User: The target is a DUF1311 domain-containing protein from Acetobacteraceae.

Target sequence: MTARLLCLLLTLLASLPAAAQEPCPARRNVDCAGAARAIDAAIAADPWLAIMDRAQRMRLDELAPLLGAESAAELAAQQAAWRRSLSRNLFFHPDGTLDAPDPRAVLRAAMEYRLMQLIRIEHDPSASIDGIWAGVQGEVTVEILGAGSYRISAGTADINNLAWTCGYEGEGESTRVEWLETRDGALELRREGVMLRVRMNLPQANGFCGAAGSLSGLFFRIGDVR

Starting nanobody, numbered sequentially along the chain: QWQLVESGGGLVQAGGSLRLSCTASGFSYGSYRPGWYRQTAGNEREWVAFIFYRGYTIYADSVEGRFTISRDNAKNTVYLQMNSLKPEDTAVYYCAAVRPDGDTNEFYDYWGQGTPVTVSS

Expert: Every structure and binding effect discussed here is a computed prediction, not a measurement.

User: What does R54→W/V98→A do to the nanobody?

Expert: This mutant is predicted to bind worse. In the starting binder, R54 in CDR2 lies near the like-charged target R120, and V98 in CDR3 rests against target W48. Tryptophan removes the charge and alanine shortens a contacting side chain, but the mutant cannot be placed reliably on the target, so the cause is unclear. The start remains the working design.

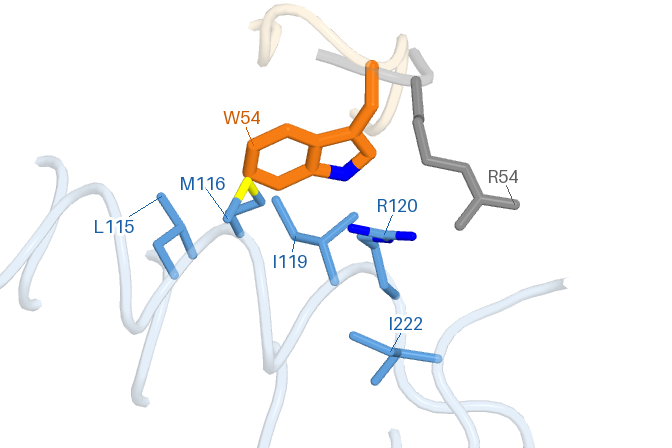
R54→W is laid onto the earlier pose near target I119 and R120, with the old side chain gray, the new one orange and target residues blue. Here and below, any dashes link polar atoms that lie close in one sampled model; the description keeps to bonds found in a majority of the models.

User: What about Y53→L/Y56→M in CDR2?

Expert: It is a poorer predicted binder and is dropped. Binder Y53 lies against target M116, I119 and R120, while binder Y56 touches target R59 and I119 and hydrogen-bonds to E62 and the R59 backbone. Both replacements lack a ring and a hydroxyl, which may matter, though the pose is too uncertain to show new contacts.

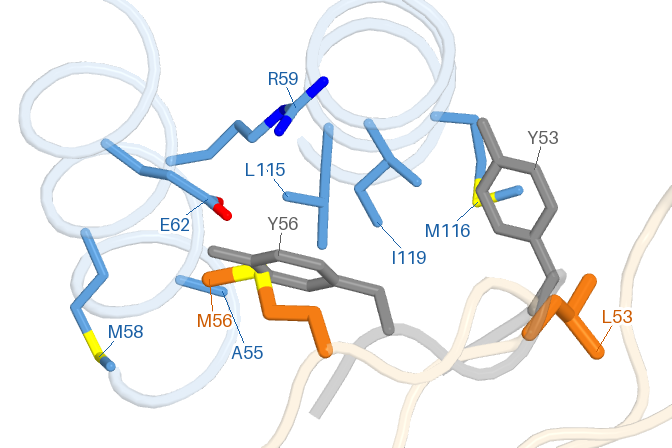
Y53→L/Y56→M is shown with target R59, E62, M116 and I119.

User: How does R33→W/P100→F fare?

Expert: It is predicted to bind better and becomes the working design. In CDR1, binder R33 touches target W48, whereas tryptophan meets target M52 and E112. In CDR3, P100 grazes target R108, and phenylalanine finds no steady partner here. Binder F52 loses contact with target W48. A broad indole plausibly suits the methionine surface, but neither swap is tested alone.

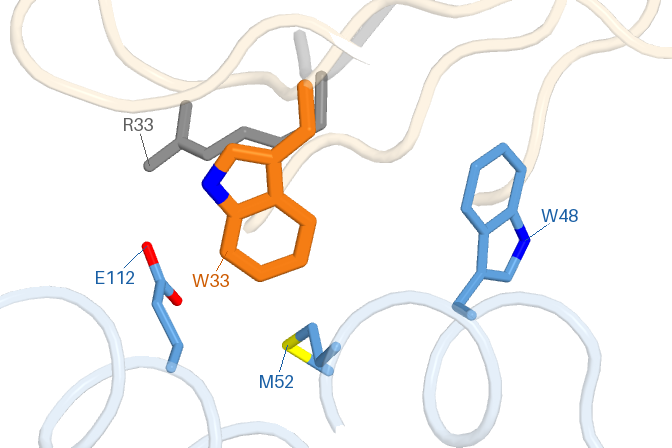
R33→W is shown with target W48, M52 and E112.

User: And Y29→I/Y56→F?

Expert: Predicted binding is about the same, so neither swap is kept. Position 29 in CDR1 has no steady target contact either way. Binder F56 gives up the tyrosine's hydrogen bonds, keeps target R59 and I119, and adds A55 and M58. Binder F52 also gains target M52 and I119, and binder R54 hydrogen-bonds to the target R120 backbone. These gains may offset the missing hydroxyl.

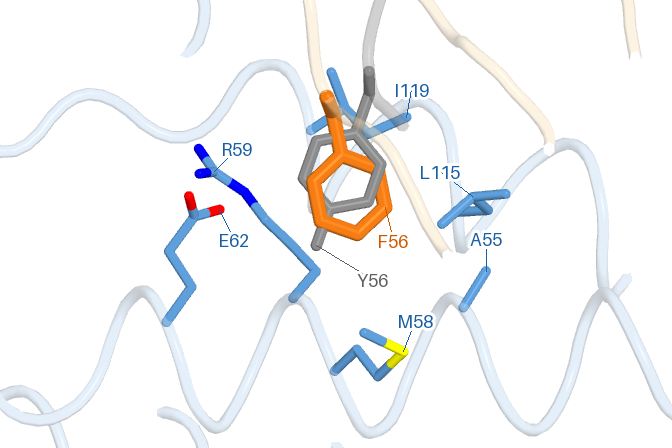
Y56→F is shown with target A55, M58, R59, E62 and I119.

User: What happens with Y53→S/Y56→F/V98→H?

Expert: This is a far better predicted binder, and all three swaps enter the working design. Binder S53 retains only target M116, F56 again trades hydrogen bonds for packing against target A55 and M58, and H98 touches target W48 as valine does. Elsewhere, binder W33 gains target L115, framework Y37 gains target I51, and binder F52 gains target M52. A smaller residue at 53 may let the surrounding rings settle closer, although the credit belongs to the combination.

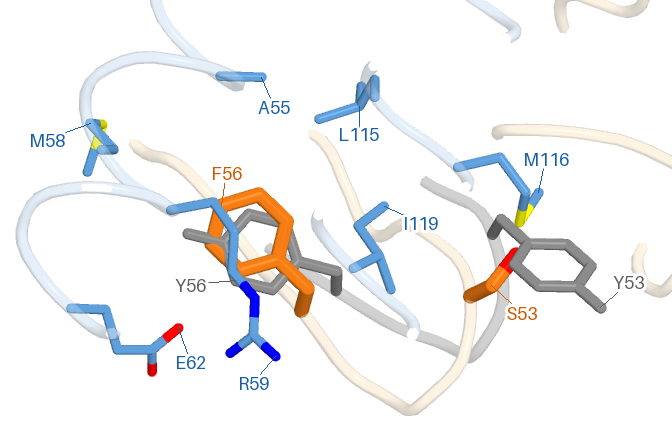
Y53→S/Y56→F is shown with target A55, M58, R59, M116 and I119.

User: What about I58→W/Y59→D/F107→W?

Expert: These swaps are predicted to destabilize the complex greatly and are discarded. In CDR2, W58 keeps isoleucine's contacts with target A55 and M58 and adds R59 and I119, but binder D59 loses the backbone hydrogen bond to target R54. In CDR3, position 107 leaves target A105, R108 and A109 for A50, I51 and R54. The binder sits differently, perhaps because the larger rings do not fit the earlier arrangement.

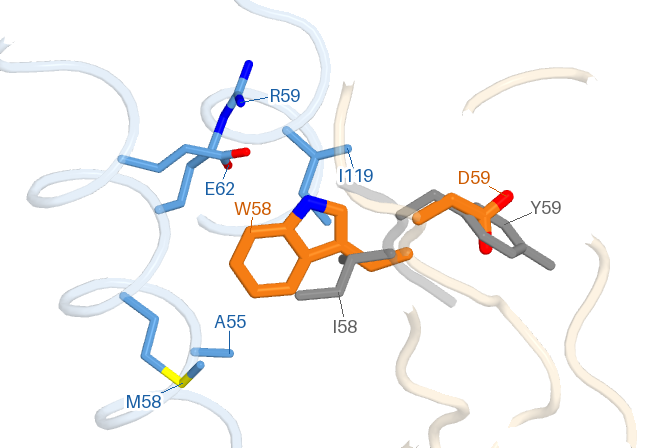
I58→W/Y59→D is shown near target A55, M58, R59 and I119, with the old binder laid onto the new pose.

User: How does F52→V/F100→H compare?

Expert: It is predicted to bind far worse, so the working design stands. Binder F52 in CDR2 spans target M52, A55, L115 and I119, while valine reaches only L115 and I119. Binder F100 touches target A109 in the working design, as does histidine. Binder F50 picks up target M52, but binder R54 loses its hydrogen bond to the target R120 backbone. Valine probably leaves a hydrophobic patch underfilled.

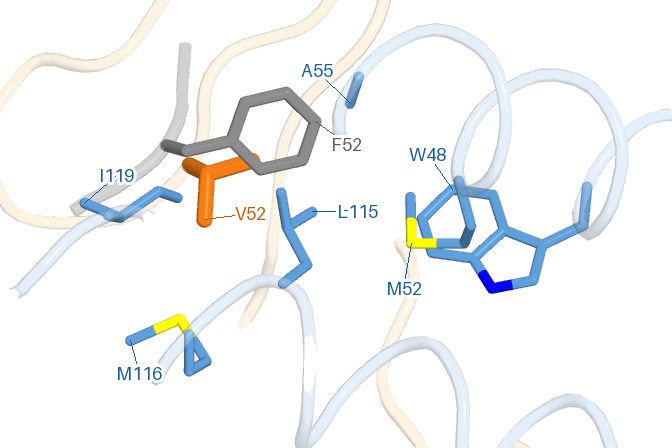
F52→V is shown with target M52, A55, L115 and I119.

User: And Y59→R/R99→E?

Expert: The pair is computed to be unfavorable and is not kept. Binder position 59 retains its backbone hydrogen bond to target R54. In CDR3, R99 brushes target R108 and E112, and glutamate brushes only R108. These small contact changes do not explain the result.

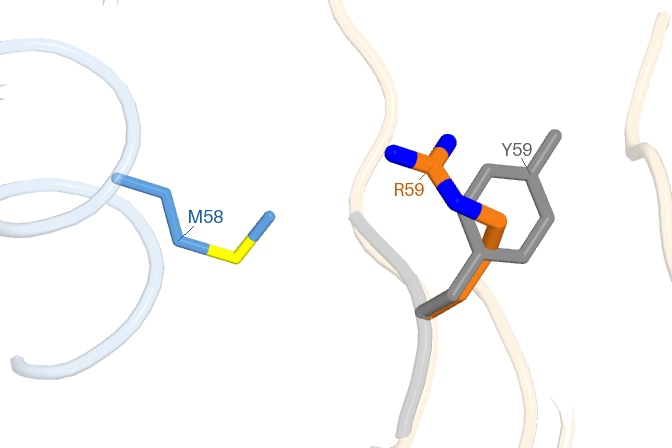
The binder's Y59→R is shown with target M58.

User: What comes of F50→L/F52→L/R54→D, all in CDR2?

Expert: The mutant is a much poorer predicted binder and is set aside. Binder L50 keeps target W48 but loses I51, and L52 loses target M52 and A55. Binder D54 retains target I119 but lacks arginine's packing and hydrogen bond with target R120, despite its complementary charge. Binder E64 gains a salt bridge to target R54, while binder Y37 leaves target I51. Leucine may cover this surface less fully than a flat ring.

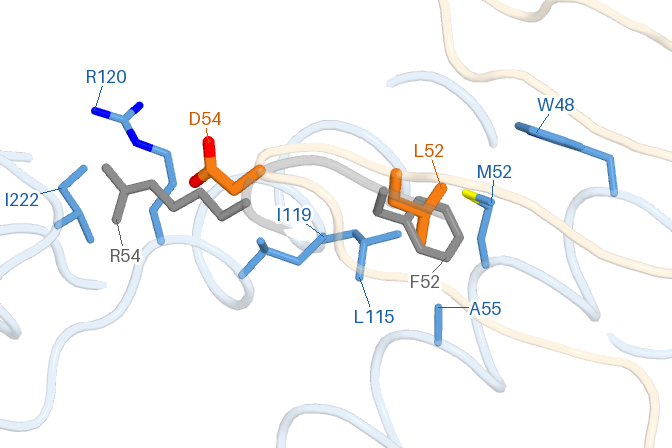
F52→L/R54→D is shown with target M52, A55, I119 and R120.

User: What about R54→S/F107→I/Y108→F?

Expert: It is predicted to bind much worse, and nothing carries forward. Binder S54 only skims target I119 and loses R120. Binder I107 keeps target R108 but loses A105 and A109, and neighboring F108 loses tyrosine's faint contact with target R108. Binder F56 gains target E62, but Y37 and S53 part from target I51 and M116, respectively. Shorter side chains seem to loosen the hold of both CDR2 and CDR3.

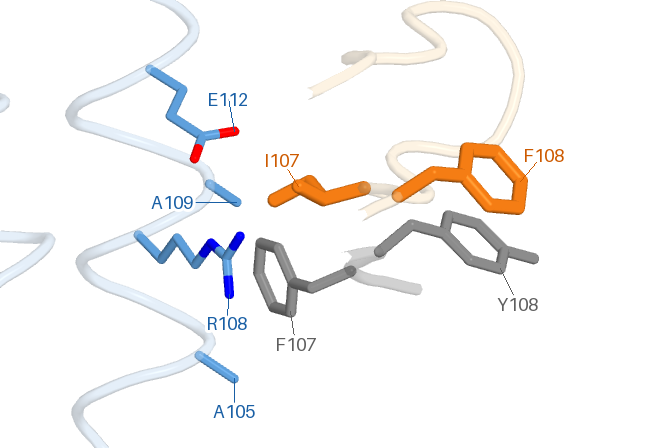
F107→I/Y108→F is shown with target A105, R108 and A109.

User: How does R54→K/F56→L turn out?

Expert: These swaps are predicted to destabilize the complex and are dropped. Lysine preserves the charge and the contact with target I119, but loses the packing and hydrogen bond at target R120. Leucine keeps target A55, R59 and I119 but misses M58. Binder S53 loses target M116, while binder I58 gains target I51 and binder E64 pairs with target R54. Matching charge or hydrophobicity apparently does not make up for a different shape.

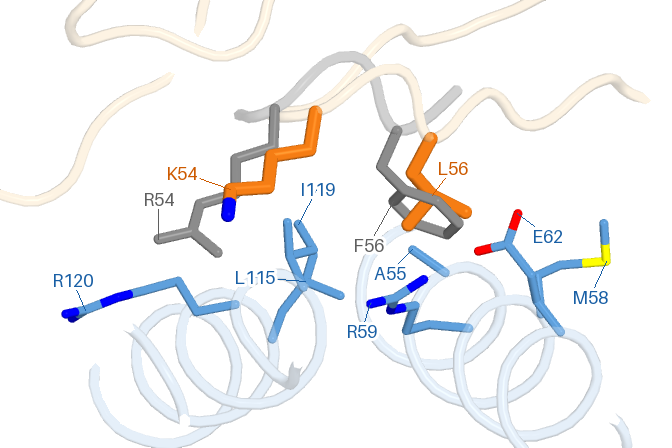
R54→K/F56→L is shown with target M58, R59, I119 and R120.

User: And R54→G/R99→Q?

Expert: This pair is computed to be strongly unfavorable, leaving the working design unchanged. Glycine loses the binder arginine's contacts with target I119 and R120 and may make CDR2 more flexible. Binder Q99 still grazes target R108, but no longer E112. The larger contact loss is at 54, though its effect is not isolated.

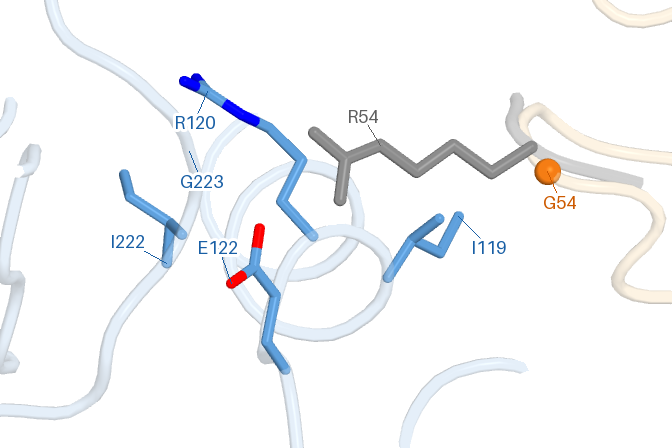
R54→G is shown with target I119, R120 and E122.

User: What does W33→I/I58→Y do?

Expert: It gives a far poorer predicted binder and is discarded. In the working design, W33 reaches across target W48, M52, E112, L115 and M116, and I58 sits against target A55 and M58. Isoleucine may be too small for the first site or tyrosine too large for the second, but no dependable pose emerges to show which.

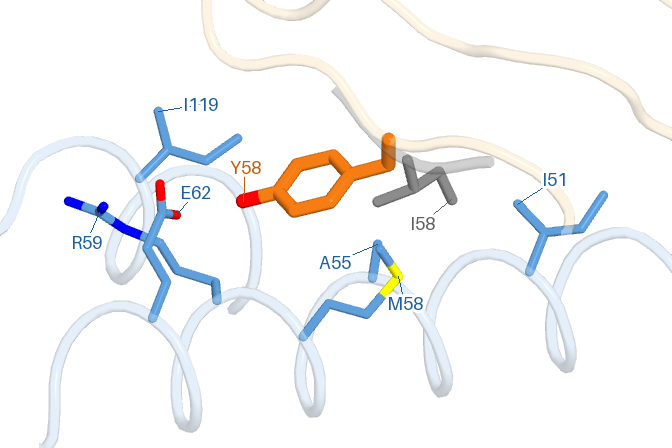
I58→Y is shown with target I51, A55 and M58.

User: How does R54→K/R99→V fare?

Expert: This mutant is predicted to bind worse and is not kept. Binder K54 again holds on to target I119 while giving up R120. Binder V99 skims target R108 but not E112, and binder F100 comes away from target A109. Both lysine mutants fall behind, which suggests that arginine's flat guanidinium group suits this site, although each carries a second swap.

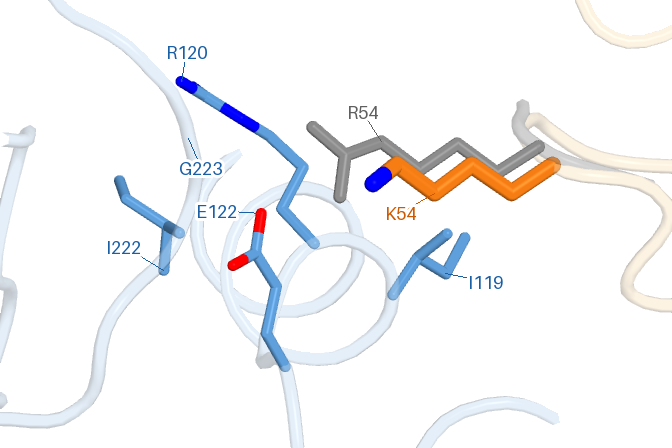
R54→K is shown with target I119, R120 and E122.

User: What about Y29→I/F100→Y?

Expert: This pair is predicted to stabilize the complex, and both swaps join the working design. Binder position 29 still has no steady target contact. Binder Y100 keeps the packing against target A109 and adds a backbone hydrogen bond to target E112, while binder F56 gains target E62. Since the new bond uses the backbone, tyrosine may help by adjusting the loop, though a contribution from I29 cannot be excluded.

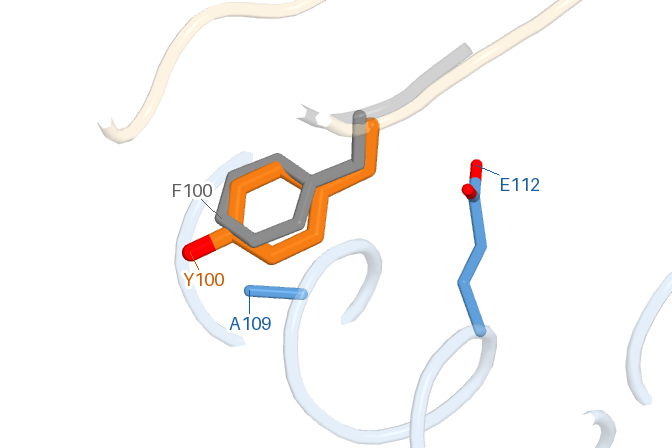
F100→Y is shown with target A109 and E112.

User: What happens with F52→A/Y108→F?

Expert: The pair is computed to be highly unfavorable and is dropped. Binder A52 loses target M52, A55 and L115 and only brushes I119, while binder position 108 grazes target R108 with either ring. Binder F50 gains target M52, binder I58 gains target R54, and binder R54 hydrogen-bonds to the target I222 backbone, but binder F56 loses target E62. As with valine and leucine at 52, lost hydrophobic packing is the likely cost.

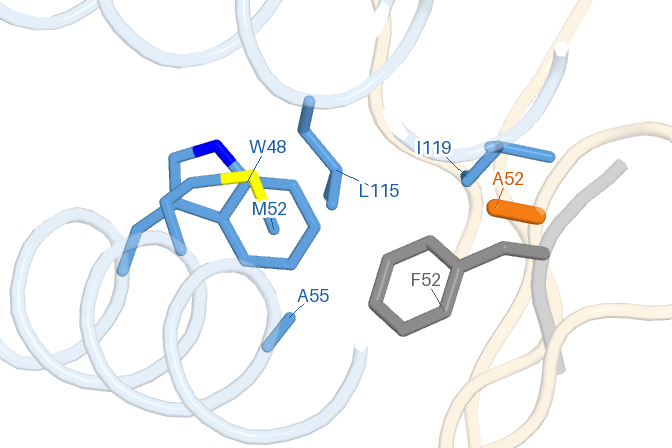
F52→A is shown with target M52, A55, L115 and I119.

User: And Y100→R/D109→W in CDR3?

Expert: It is predicted to bind far worse, so the working design stands. Binder R100 loses tyrosine's contacts with target A109 and E112. Binder W109 touches target W48 but gives up aspartate's salt bridge to target R108. Binder R54 gains a salt bridge to target E122, while binder Y37 leaves target I51. The new contacts apparently fail to replace the ones anchoring CDR3.

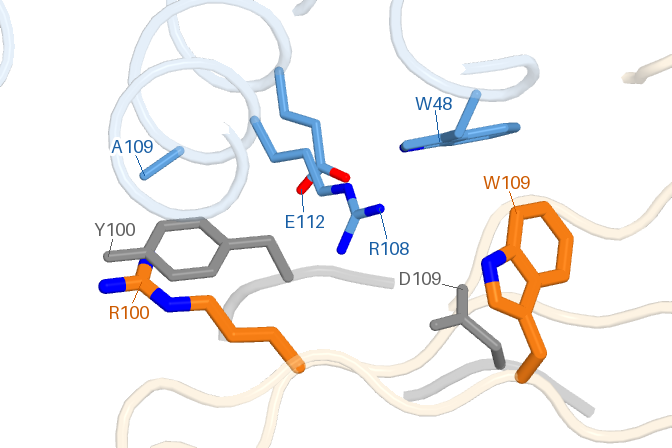
Y100→R/D109→W is shown with target W48, R108, A109 and E112.

User: Which design comes out best, and what does this target want from a binder?

Expert: The best carries Y29→I/R33→W/Y53→S/Y56→F/V98→H/P100→Y. It is predicted to bind far better than the start, with a confidently modelled interface.

Final sequence: QWQLVESGGGLVQAGGSLRLSCTASGFSIGSYWPGWYRQTAGNEREWVAFIFSRGFTIYADSVEGRFTISRDNAKNTVYLQMNSLKPEDTAVYYCAAHRYDGDTNEFYDYWGQGTPVTVSS

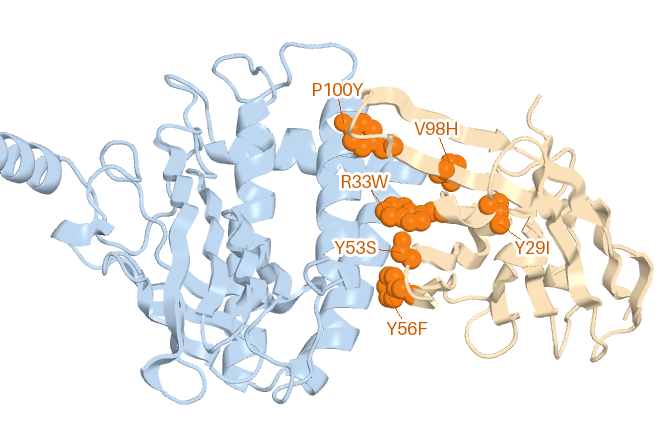
The whole final complex is shown with the target pale blue, the binder pale orange and side chains that differ from the start as orange spheres.

The predictions favor aromatic rings across the target's largely hydrophobic helical face. Binder W33 and F52 share target M52 and L115, binder F56 covers target A55, M58 and I119, and binder Y37, W47 and F50 meet target I51. The favored combination also has a small serine at 53, isoleucine at 58 and histidine at 98.

Around this core, they favor arginine at binder 54 against target I119 and R120, despite the like charge, and rings at binder 100 and 107 against target A109 and A105, respectively. Binder D61 forms a salt bridge with target R54, as binder D109 does with target R108.

They disfavor mutants that replace the rings at binder 33, 52 or 56 with smaller aliphatic side chains, put a bulky ring at 58, remove the arginine at 54, or strip CDR3 of Y100 and D109. Because every mutant combines swaps, these preferences for single positions remain inferences.